The binder covers the last strand of the target and the loop that strand runs into, a mostly greasy surface with polar backbone exposed along it. The target is YigI, a bacterial thioesterase that cleaves medium- and long-chain acyl-CoA. Nothing here has been tested in the laboratory: the structures, and every effect on binding, are a model's predictions.

Target, YigI: MDIRHVIEQEIPYDRFLGLLVEEIRPGYARLRMPYRPEFIGDPRRPALHGGLISMLVDTCGGSAVWAACSVRDRVATIDMRVDYLRPADPADLIAIGEVKLLGNRVGNATVQIFSANNPDVVIAEGRAVYNIRKAGAKAPDNVCIPIGNP
Binder, starting design of 64 residues: QQEWLRLDAKSEKGEQQILDFLKFYKKAKKKYPNDQKKFRKAILKYVDEYLKGSGGDVKVKIYQ

This is the structural model for those sequences.
């Protein structure tokens, strides 16, 4: 099964967004998100919505981890942090995700976000941790779960 | 602030303990669907009784 095809065509949200896989290999993913006017979050600038940046970090980091796994394994976000360094001008976005640590059940990735119009300038950086559920595994080796407010 | 419980298994016994915890979590959620304080208290009591002091089989961390 081709992971590029799954990301571009079979995952409904990625297909809806028009996400394109420019390069993917074990532990690395480069994604492109074509601009749409609906992605504007601050019309006064204008600037792309921060939630869109967060989604792209999440997806790109997850794709980099998943590419290092069996295609039947499941990858789910445990934790993610995004630093928004500069406003994202209305343009296509490029995300580069790299795995920094890969364990049996946990993958750690970093992601950098660039504008396609200005690839020398990082507009956001992300760090994310993913749970890896191996096909056929009975018990998870980790979990992170909400327990409410004190 | 919403609190998160992180559990990391350090052994096969720890993995089973996480599975047992998840079964309890689902039951507690059904028992206290609208009482967040009772739900949280039940979860923390389970963690104290069954997971903390596990001899290192499960690492427990709470964060916001």
């Amino acid at each position: 099964m081709d992971i590029r095809h799954v990301i571009e065509q079979e995952i409904p949200y990625d297909r809806f967004l028009g996400l394109l896989v420019e390069e993917i290999r074990p532990g690395y993913a480069r994604l492109r998100m074509p601009y749409r006017p609906e992605f504007i979050g601050d019309p006064r600038r204008p600037a792309l919505h921060g939630g869109l940046i967060s989604m792209l970090v999440d997806t790109c980091g997850g794709s980099a981890v998943w590419a290092a796994c069996s295609v039947r394994d499941r990858v789910a976000t445990i934790d993610m942090r995004v630093d928004y360094l500069r406003p994202a001008d209305p343009a296509d976005l490029i995300a580069i995700g790299e795995v920094k640590l890969l364990g049996n059940r946990v993958g750690n990735a970093t992601v950098q976000i660039f504008s396609a119009n200005n690839p020398d300038v990082v507009i956001a950086e992300g760090r994310a941790v993913y749970n890896i559920r191996k096909a056929g595994a009975k018990a998870p080796d980790n979990v992170c779960i909400p327990i409410g407010n004190p | 602030q919403q609190e998160w419980l992180r559990l990391d298994a350090k052994s096969e016994k720890g993995e089973q303990q996480i599975l047992d915890f998840l079964k309890f979590y689902k039951k507690a959620k059904k028992k206290y669907p609208n009482d967040q304080k009772k739900f949280r208290k039940a979860i923390l009591k389970y963690v104290d009784e069954y997971l903390k002091g596990s001899g290192g089989d499960v690492k427990v961390k709470i964060y916001q």

In the starting model, the binder's first strand runs beside the target's last one. Binder residues Leu5, Leu7 and Ala9 share backbone hydrogen bonds with target residues Ile145, Val143 and Asp141. Two binder helices add side chains over the target's Val143, Ile145 and Ile147. Each round below mutates the best design so far.

Round 1 combines E3F, R6H and Y63R. Glu3, in the loop before strand 1, shares backbone hydrogen bonds with the target's Ile147 and Gly148 and rests on Ile147 and Pro150. Arg6, in strand 1, only grazes Asn142, Val143 and Cys144. Tyr63, in strand 2, has no lasting contact. Predicted binding of the triple mutant to the target: likely worse than that of the best design so far, which stays unchanged. The model finds no placement it trusts, so the new contacts can't be read and no single mutation can be blamed.

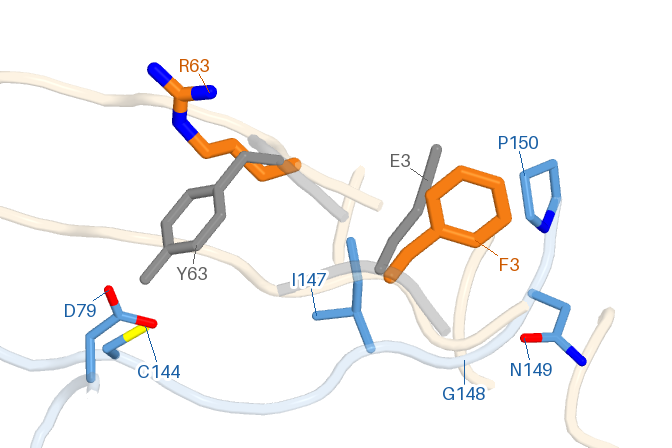
Close-up of E3F and Y63R, old side chains gray, new ones orange and target residues blue, including Ile147, Gly148 and Pro150, with the variant laid onto the earlier design's pose. Throughout, dashed lines are the polar contacts of just the one model drawn; the description keeps to bonds found in a majority of the models.

Round 2 tries Q2Y, D8G, I43L and Y63Q. Gln2, in the leading loop, touches the target's Gly148, and its backbone hydrogen-bonds to Asn149. Asp8, in strand 1, skims Asp141 and Asn142. Ile43, in helix 2, sits on Ile147, while Tyr63 is still unengaged. Together the mutations are predicted to compromise affinity for the target, and the best design so far stands. The binding pose is again uncertain. Gly8 has no side chain to offer the polar Asn142, which may contribute, but the four changes can't be separated.

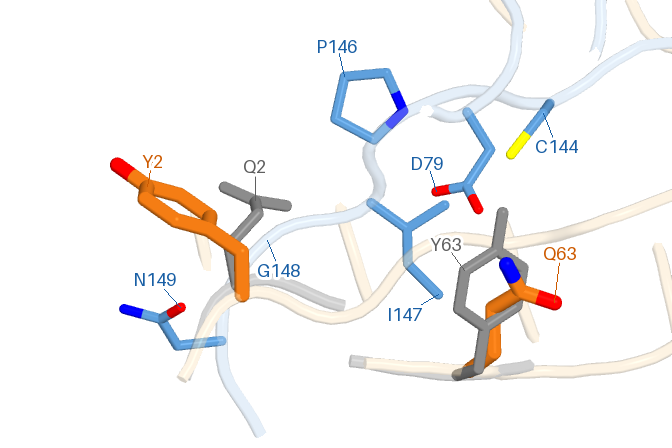
Close-up of Q2Y and Y63Q near the target's Ile147, Gly148 and Asn149, with the variant laid onto the earlier design's pose.

Round 3 brings D8Y, A9K, I18S and Y25V. Asp8 is the residue skimming the target's Asp141 and Asn142. Ala9, next along strand 1, pairs with Asp141 through its backbone and touches it. In helix 1, Ile18 covers Val143, and Tyr25 lies on Ile145 with a side-chain hydrogen bond to the backbone of Pro146. Basically, the model expects this set to push binding downward, so nothing is carried forward. It can't dock the variant with confidence. One plausible factor is Ser18, which is small and polar where Ile18 met a greasy valine.

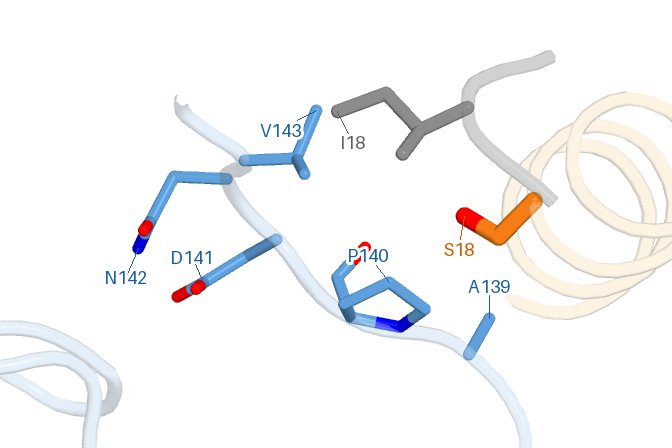
Close-up of I18S beside the target's Ala139, Pro140 and Val143, with the variant laid onto the earlier design's pose.

Round 4 pairs D8T with F39Y. Asp8 has only its passing contact with the target's Asp141 and Asn142; Phe39, in helix 2, covers Ile147. The pair is a predicted gain for binding, and both mutations are carried forward. Thr8 now hydrogen-bonds to Asn142. Tyr39 keeps Ile147 and adds a side-chain hydrogen bond to the backbone of Pro146, while Tyr25 loses its own bond there. The binder's Trp4 also reaches Pro26, Ala68 and Leu102, and Leu19 leaves Ala139. The likely reason is that both new side chains carry a hydroxyl that finds a polar partner, though the two are not tested apart.

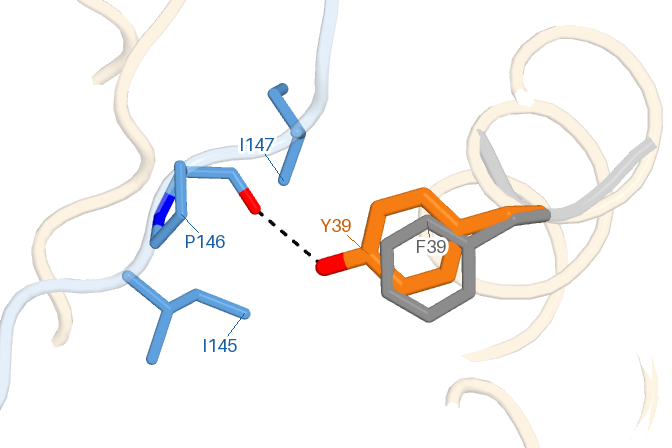
Close-up of F39Y at the target's Ile145, Pro146 and Ile147, with the old binder laid onto the new pose.

Round 5 introduces A9R, Q36S and R40L. Ala9 pairs with the target's Asp141; Gln36, in helix 2, touches Gly148; Arg40, a turn further along, spans Ile147, Asn149 and Pro150. The triple mutant's affinity probably sinks below the best design so far, which remains the parent. Arg9 keeps the backbone pairing and adds a salt bridge to Asp141, and Ser36 hydrogen-bonds to Asn149. But Leu40 holds only Ile147, Gln2 loses both Gly148 and its backbone bond to Asn149, and Glu3 leaves Pro150. Tyr39 gains Asn149 and Pro150, and Leu19 regains Ala139. The new salt bridge probably doesn't repay what is lost around the loop.

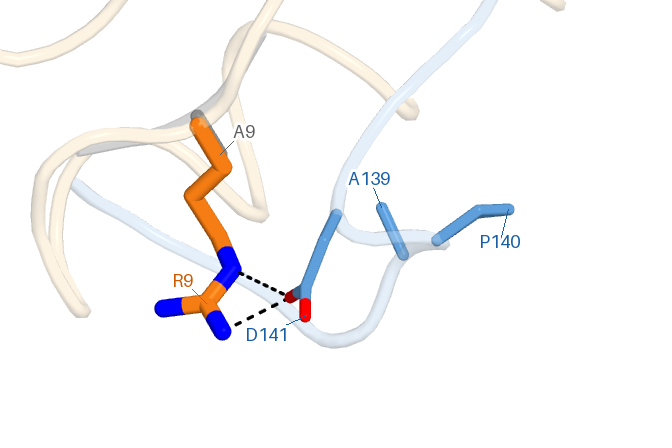
Close-up of A9R at the target's Ala139, Pro140 and Asp141, with the old binder laid onto the new pose.

Round 6 tests L5I, R40K and Y63F. Leu5 pairs with the backbone of the target's Ile145 and touches Ile145 and Ile147. Arg40 spans Ile147, Asn149 and Pro150, and Tyr63 now rests on Pro26. Introducing the three into the binder is predicted to lower its affinity for the target, so they are dropped. No trustworthy pose comes back. All three are mild swaps, with Lys40 even keeping the positive charge, and the contacts don't explain the loss.

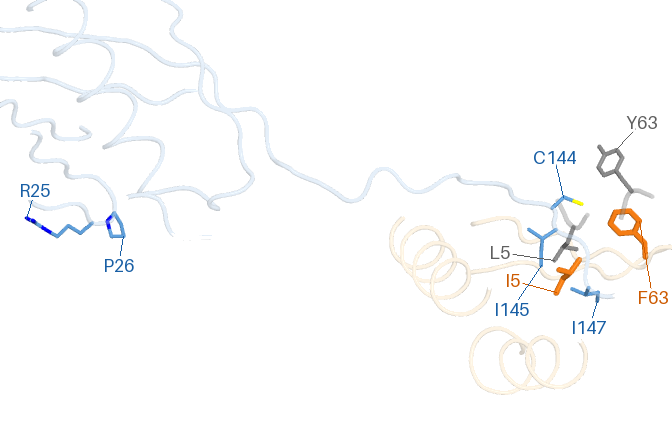
Close-up of L5I and Y63F near the target's Pro26, Ile145 and Ile147.

Round 7 makes R6E, L22Q and R40Y. Arg6 is well anchored in the current model: its side chain hydrogen-bonds to the backbone of the target's Ala67 and Cys69 and to Asn142, and it lies against Asn142 and Cys144. Leu22, in helix 1, just brushes Val143, and Arg40 holds its three loop residues. Predicted binding of this variant to the target: likely far worse than that of the best design so far, which is kept. The model loses its grip on the complex. Glu6 reverses the charge where Arg6 makes its hydrogen bonds, a likely contributor, though not an isolated one.

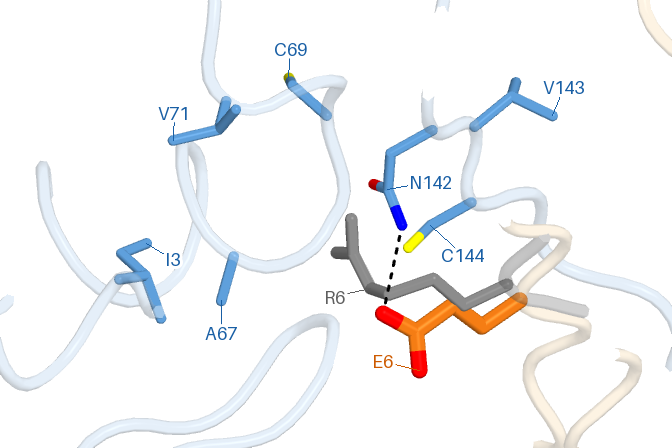
Close-up of R6E among the target's Ala67, Cys69, Asn142 and Cys144.

Round 8 combines L5M, R40Y, I43F and Y63I. Leu5 contacts the target's Ile145 and Ile147 and pairs with the former; Arg40 covers Ile147, Asn149 and Pro150; Ile43 sits on Ile147; Tyr63 touches Pro26. The combination is predicted to compromise affinity for the target severely, and the parent doesn't change. The pose is too uncertain to interpret. R40Y has now appeared in two large predicted losses, but each time with other mutations, so it is a suspect rather than a proven cause.

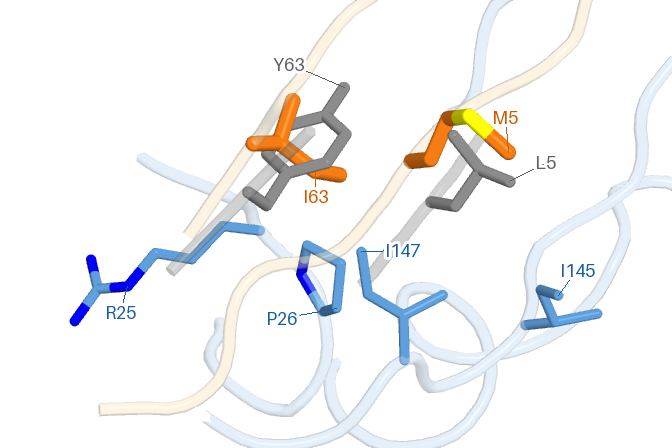
Close-up of L5M and Y63I near the target's Pro26, Ile145 and Ile147, with the variant laid onto the earlier design's pose.

Round 9 is Q2M with I18V. Gln2 touches the target's Gly148 and hydrogen-bonds to Asn149 through its backbone, while Ile18 covers Pro140 and Val143. Basically, the pair is expected to push binding downward, and neither mutation is kept. Met2 preserves both of Gln2's contacts. Val18 stays on Val143 but trades Pro140 for Ala139. Elsewhere, Trp4 loses Pro26, Ala68 and Leu102, and Arg40 gains a side-chain hydrogen bond to the backbone of Gly148. Valine is smaller than isoleucine and may fill its site less well, but the retreat of Trp4 could matter as much.

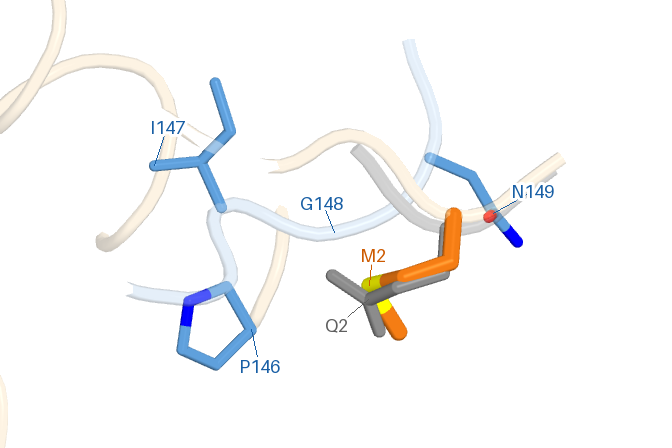
Close-up of Q2M by the target's Ile147, Gly148 and Asn149, with the old binder laid onto the new pose.

Round 10 brings Q2M back alongside W4F, Q36A and K52I. Gln2 and Gln36 both touch the target's Gly148, Gln2 with its backbone bond to Asn149 as well. Trp4, in strand 1, lies among Pro26, Ala68, Leu102, Cys144, Ile145 and Pro146. Lys52, in a loop, meets nothing. The set is a predicted gain for binding, and all four mutations join the best design so far. Met2 moves to Val99, giving up Gly148 and Asn149. Phe4 keeps every Trp4 contact except Ile145, Ala36 merely skims the loop, and Ile52 touches nothing. Tyr39 gains Asn149 and Pro150, while Glu3 loses Pro150, Glu15 loses Asp141 and Arg40 loses Asn149. Phe4 is a smaller aromatic that probably still suits this greasy pocket, but the gain belongs to the set.

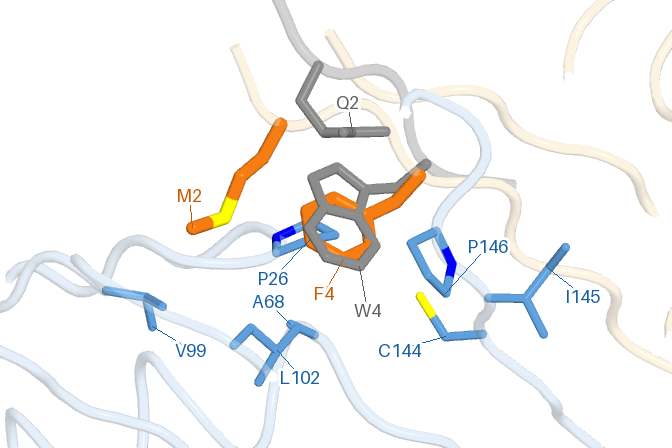
Close-up of W4F and Q2M around the target's Pro26, Val99, Leu102 and Pro146.

Round 11 tests Y25L and Y39F. Tyr25 rests on the target's Ile145. Tyr39 hydrogen-bonds through its side chain to the backbone of Pro146 and covers Ile147, Asn149 and Pro150. The double mutant's affinity probably sinks below the best design so far, and both changes are set aside. Leu25 keeps Ile145, but Phe39 only grazes Pro146, and Met2 loses Val99. Without the hydroxyl, Phe39 can't replace the lost hydrogen bond, which likely contributes.

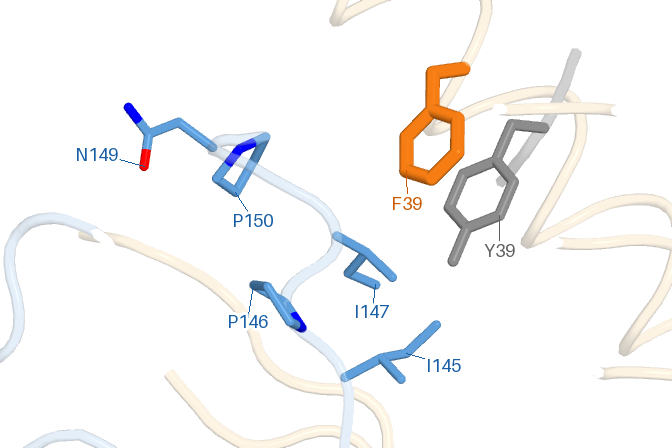
Close-up of Y39F near the target's Pro146, Ile147, Asn149 and Pro150.

Round 12 assembles A9I, F21W, Y32F and Y39H. Ala9 pairs with the target's Asp141, Phe21 covers Ile145 from helix 1, Tyr32 barely reaches Pro150, and Tyr39 has its hydrogen bond and loop contacts. Introducing all four is predicted to lower affinity for the target by a wide margin, so none is carried on. The model can't settle the complex. Ile9, like the Lys and Arg tried there before, is bulkier than alanine, and the site may have little room to spare, but three other changes share the blame.

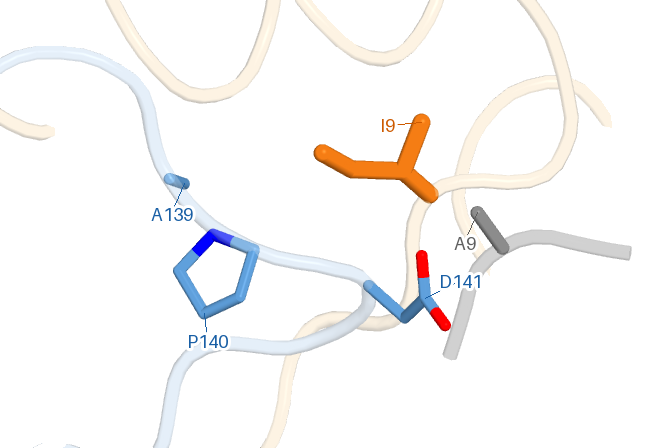
Close-up of A9I at the target's Ala139, Pro140 and Asp141.

Round 13 makes E3A, Y25F, A36L and Y63V. Glu3 pairs with the backbone of the target's Ile147 and touches its side chain; Tyr25 lies on Ile145; Ala36 skims Gly148, Asn149 and Pro150; Tyr63 covers the target's Arg25 and Pro26. Predicted binding of this variant to the target: likely far worse than that of the best design so far, which persists. With no dependable pose, the contacts offer no explanation.

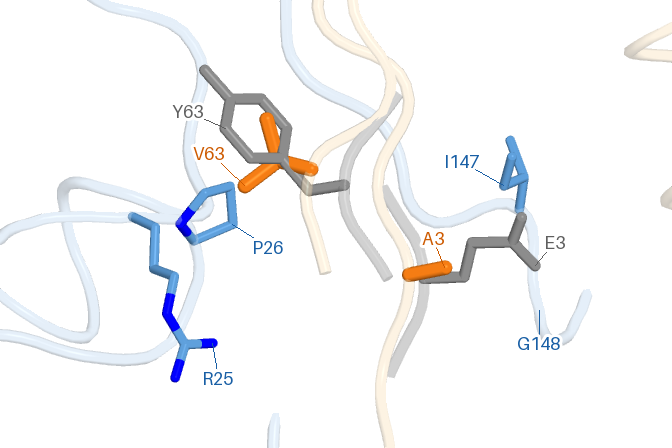
Close-up of E3A and Y63V near the target's Arg25, Pro26, Ile147 and Gly148, with the variant laid onto the earlier design's pose.

Round 14 joins R6A to Y25L. Arg6 holds the backbone of the target's Ala67 and Cys69, plus Asn142, through side-chain hydrogen bonds; Tyr25 sits on Ile145. The pair is predicted to compromise affinity for the target heavily, and the parent is kept. Ala6 only grazes Val143 and Cys144, while Leu25 stays on Ile145. Phe4 gains Gly27 and Ile145, Leu19 swaps Ala137 for Ala139, Glu15 leaves Pro140, and Tyr39 loses its hydrogen bond. Alanine is too short and nonpolar to replace Arg6's hydrogen bonds, the likeliest reason for the size of the drop.

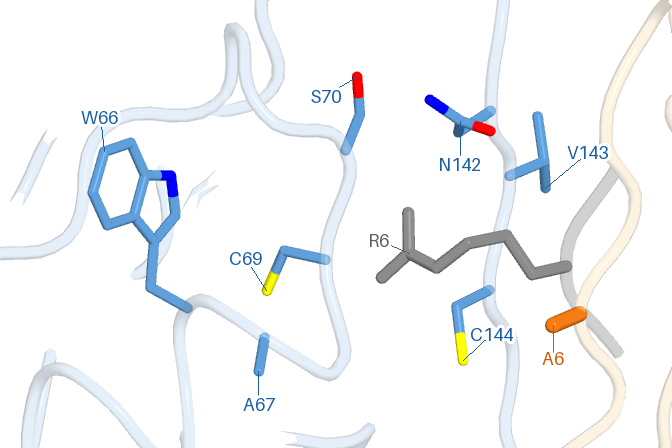
Close-up of R6A among the target's Ala67, Cys69, Asn142 and Cys144.

Round 15 puts Y25L with L5V and P33K. Leu5 pairs with the target's Ile145 and touches both Ile145 and Ile147, Tyr25 rests on Ile145, and Pro33, in the loop between the helices, barely meets Pro150. Basically, the model expects this trio to push binding strongly upward, and all three mutations are carried forward. Val5 keeps the backbone pairing and Ile147, Leu25 keeps Ile145, and Lys33 still barely meets Pro150. Phe4 gains Ile145 and Leu44 gains Ile147, while Tyr39 loses its hydrogen bond to Pro146. These modest shifts don't account for so large a gain, and the credit can't be divided.

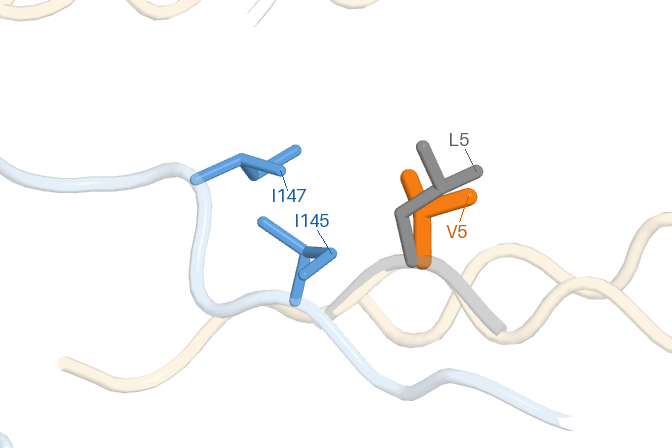
Close-up of L5V at the target's Ile145 and Ile147.

Round 16 returns to I18V, now with D48K. Ile18 covers the target's Pro140 and Val143; Asp48, in helix 2, touches nothing. The pair is a predicted loss for binding, and the best design so far is unchanged. Val18 keeps both contacts and Lys48 makes none, so the listed contacts don't show why. A looser fit from the smaller valine is possible.

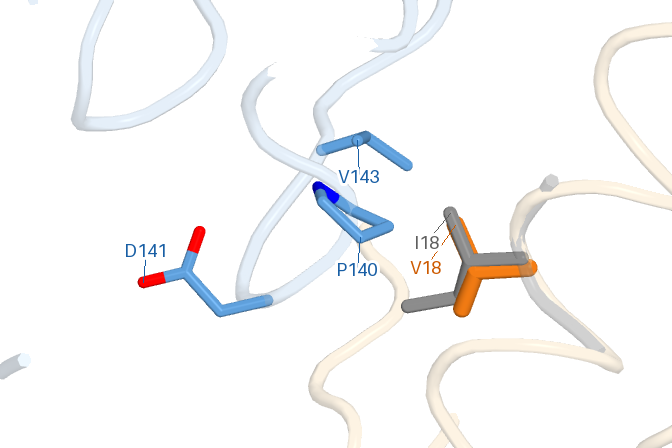
Close-up of I18V near the target's Pro140, Asp141 and Val143.

Round 17 places I18V with Q1S and K27R. Ile18 has the same two target contacts, Pro140 and Val143, while Gln1, at the start of the chain, and Lys27, in helix 1, have none. The variant's affinity probably sinks far below the best design so far, and all three mutations are discarded. Val18 again holds Pro140 and Val143, and the other two remain unengaged. The contacts leave the size of this drop unexplained.

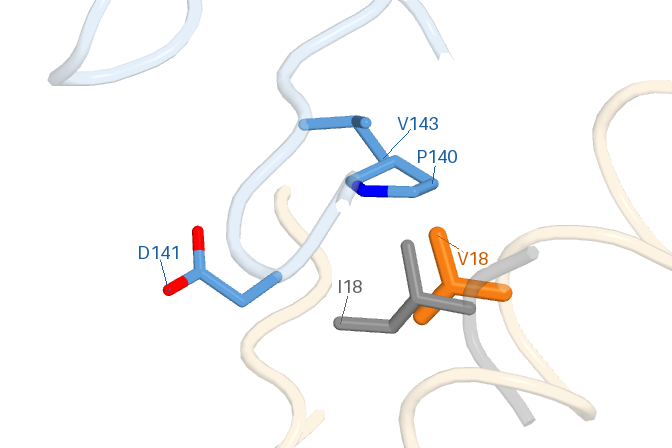
Close-up of I18V with Q1S and K27R also present, showing the target's Pro140, Asp141 and Val143.

Round 18 pairs D35S, in the loop before helix 2, with E49D, within that helix. Neither old residue touches the target. Introducing them is predicted to lower the binder's affinity for the target, and they are not kept. Neither new residue makes contact either, and the one listed change is that the binder's Arg6 now touches the target's Ile3. The cause may lie within the binder itself, but the contacts can't show it.

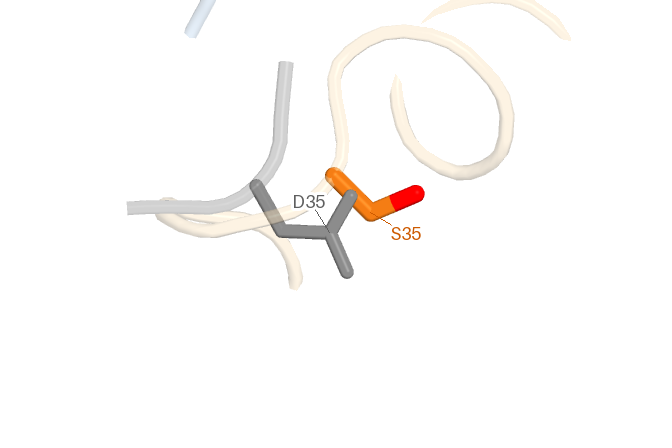
Close-up of D35S, with no target residue close enough to be drawn.

The best design overall is therefore the one from round 15, predicted to bind far better than the start, with a confidently modelled interface. It carries Q2M, W4F, L5V, D8T, Y25L, P33K, Q36A, F39Y and K52I.

Final binder sequence: QMEFVRLTAKSEKGEQQILDFLKFLKKAKKKYKNDAKKYRKAILKYVDEYLIGSGGDVKVKIYQ

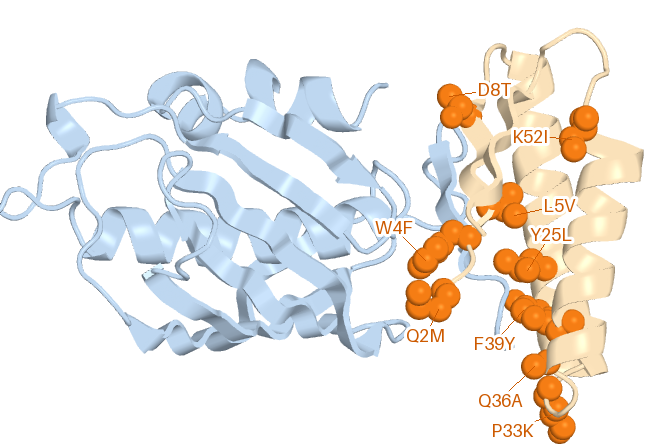
The whole final complex, target pale blue and binder pale orange, with the side chains that differ from the start as orange spheres.

What the predictions favor is a binder strand laid along the target's Asp141 to Ile147, with helices covering its greasy side chains. Positions 3, 5, 7 and 9 carry the backbone pairing. Valine is the favored choice at 5, where isoleucine and methionine sit in losing sets, and alanine at 9, where lysine, arginine and isoleucine all do. Between them, position 4 wants an aromatic for the pocket around Pro26, Ala68 and Leu102, and position 8 a small polar residue such as threonine to meet Asn142. Position 6 wants arginine: histidine, glutamate and alanine all come with predicted losses, and the alanine model shows its hydrogen bonds gone.

On the helices, Ile18, Phe21, Leu25, Ile43 and Leu44 supply greasy cover for Val143, Ile145 and Ile147. Valine at 18 loses in three different pairings, never alone. Leucine at 25 loses twice before joining the largest gain, so its value seems to depend on its partners. Tyrosine suits position 39, beside the loop from Ile147 to Pro150, even though its hydrogen bond is absent from the final model. Arginine at 40 and tyrosine at 63 are best left alone, since every replacement tried falls in a losing set. The things to avoid are stripping or reversing the charge at 6, adding bulk at 9, and trusting one new salt bridge to offset contacts lost elsewhere. Most mutations were tested in company, so these are leanings of the model, not proven rules.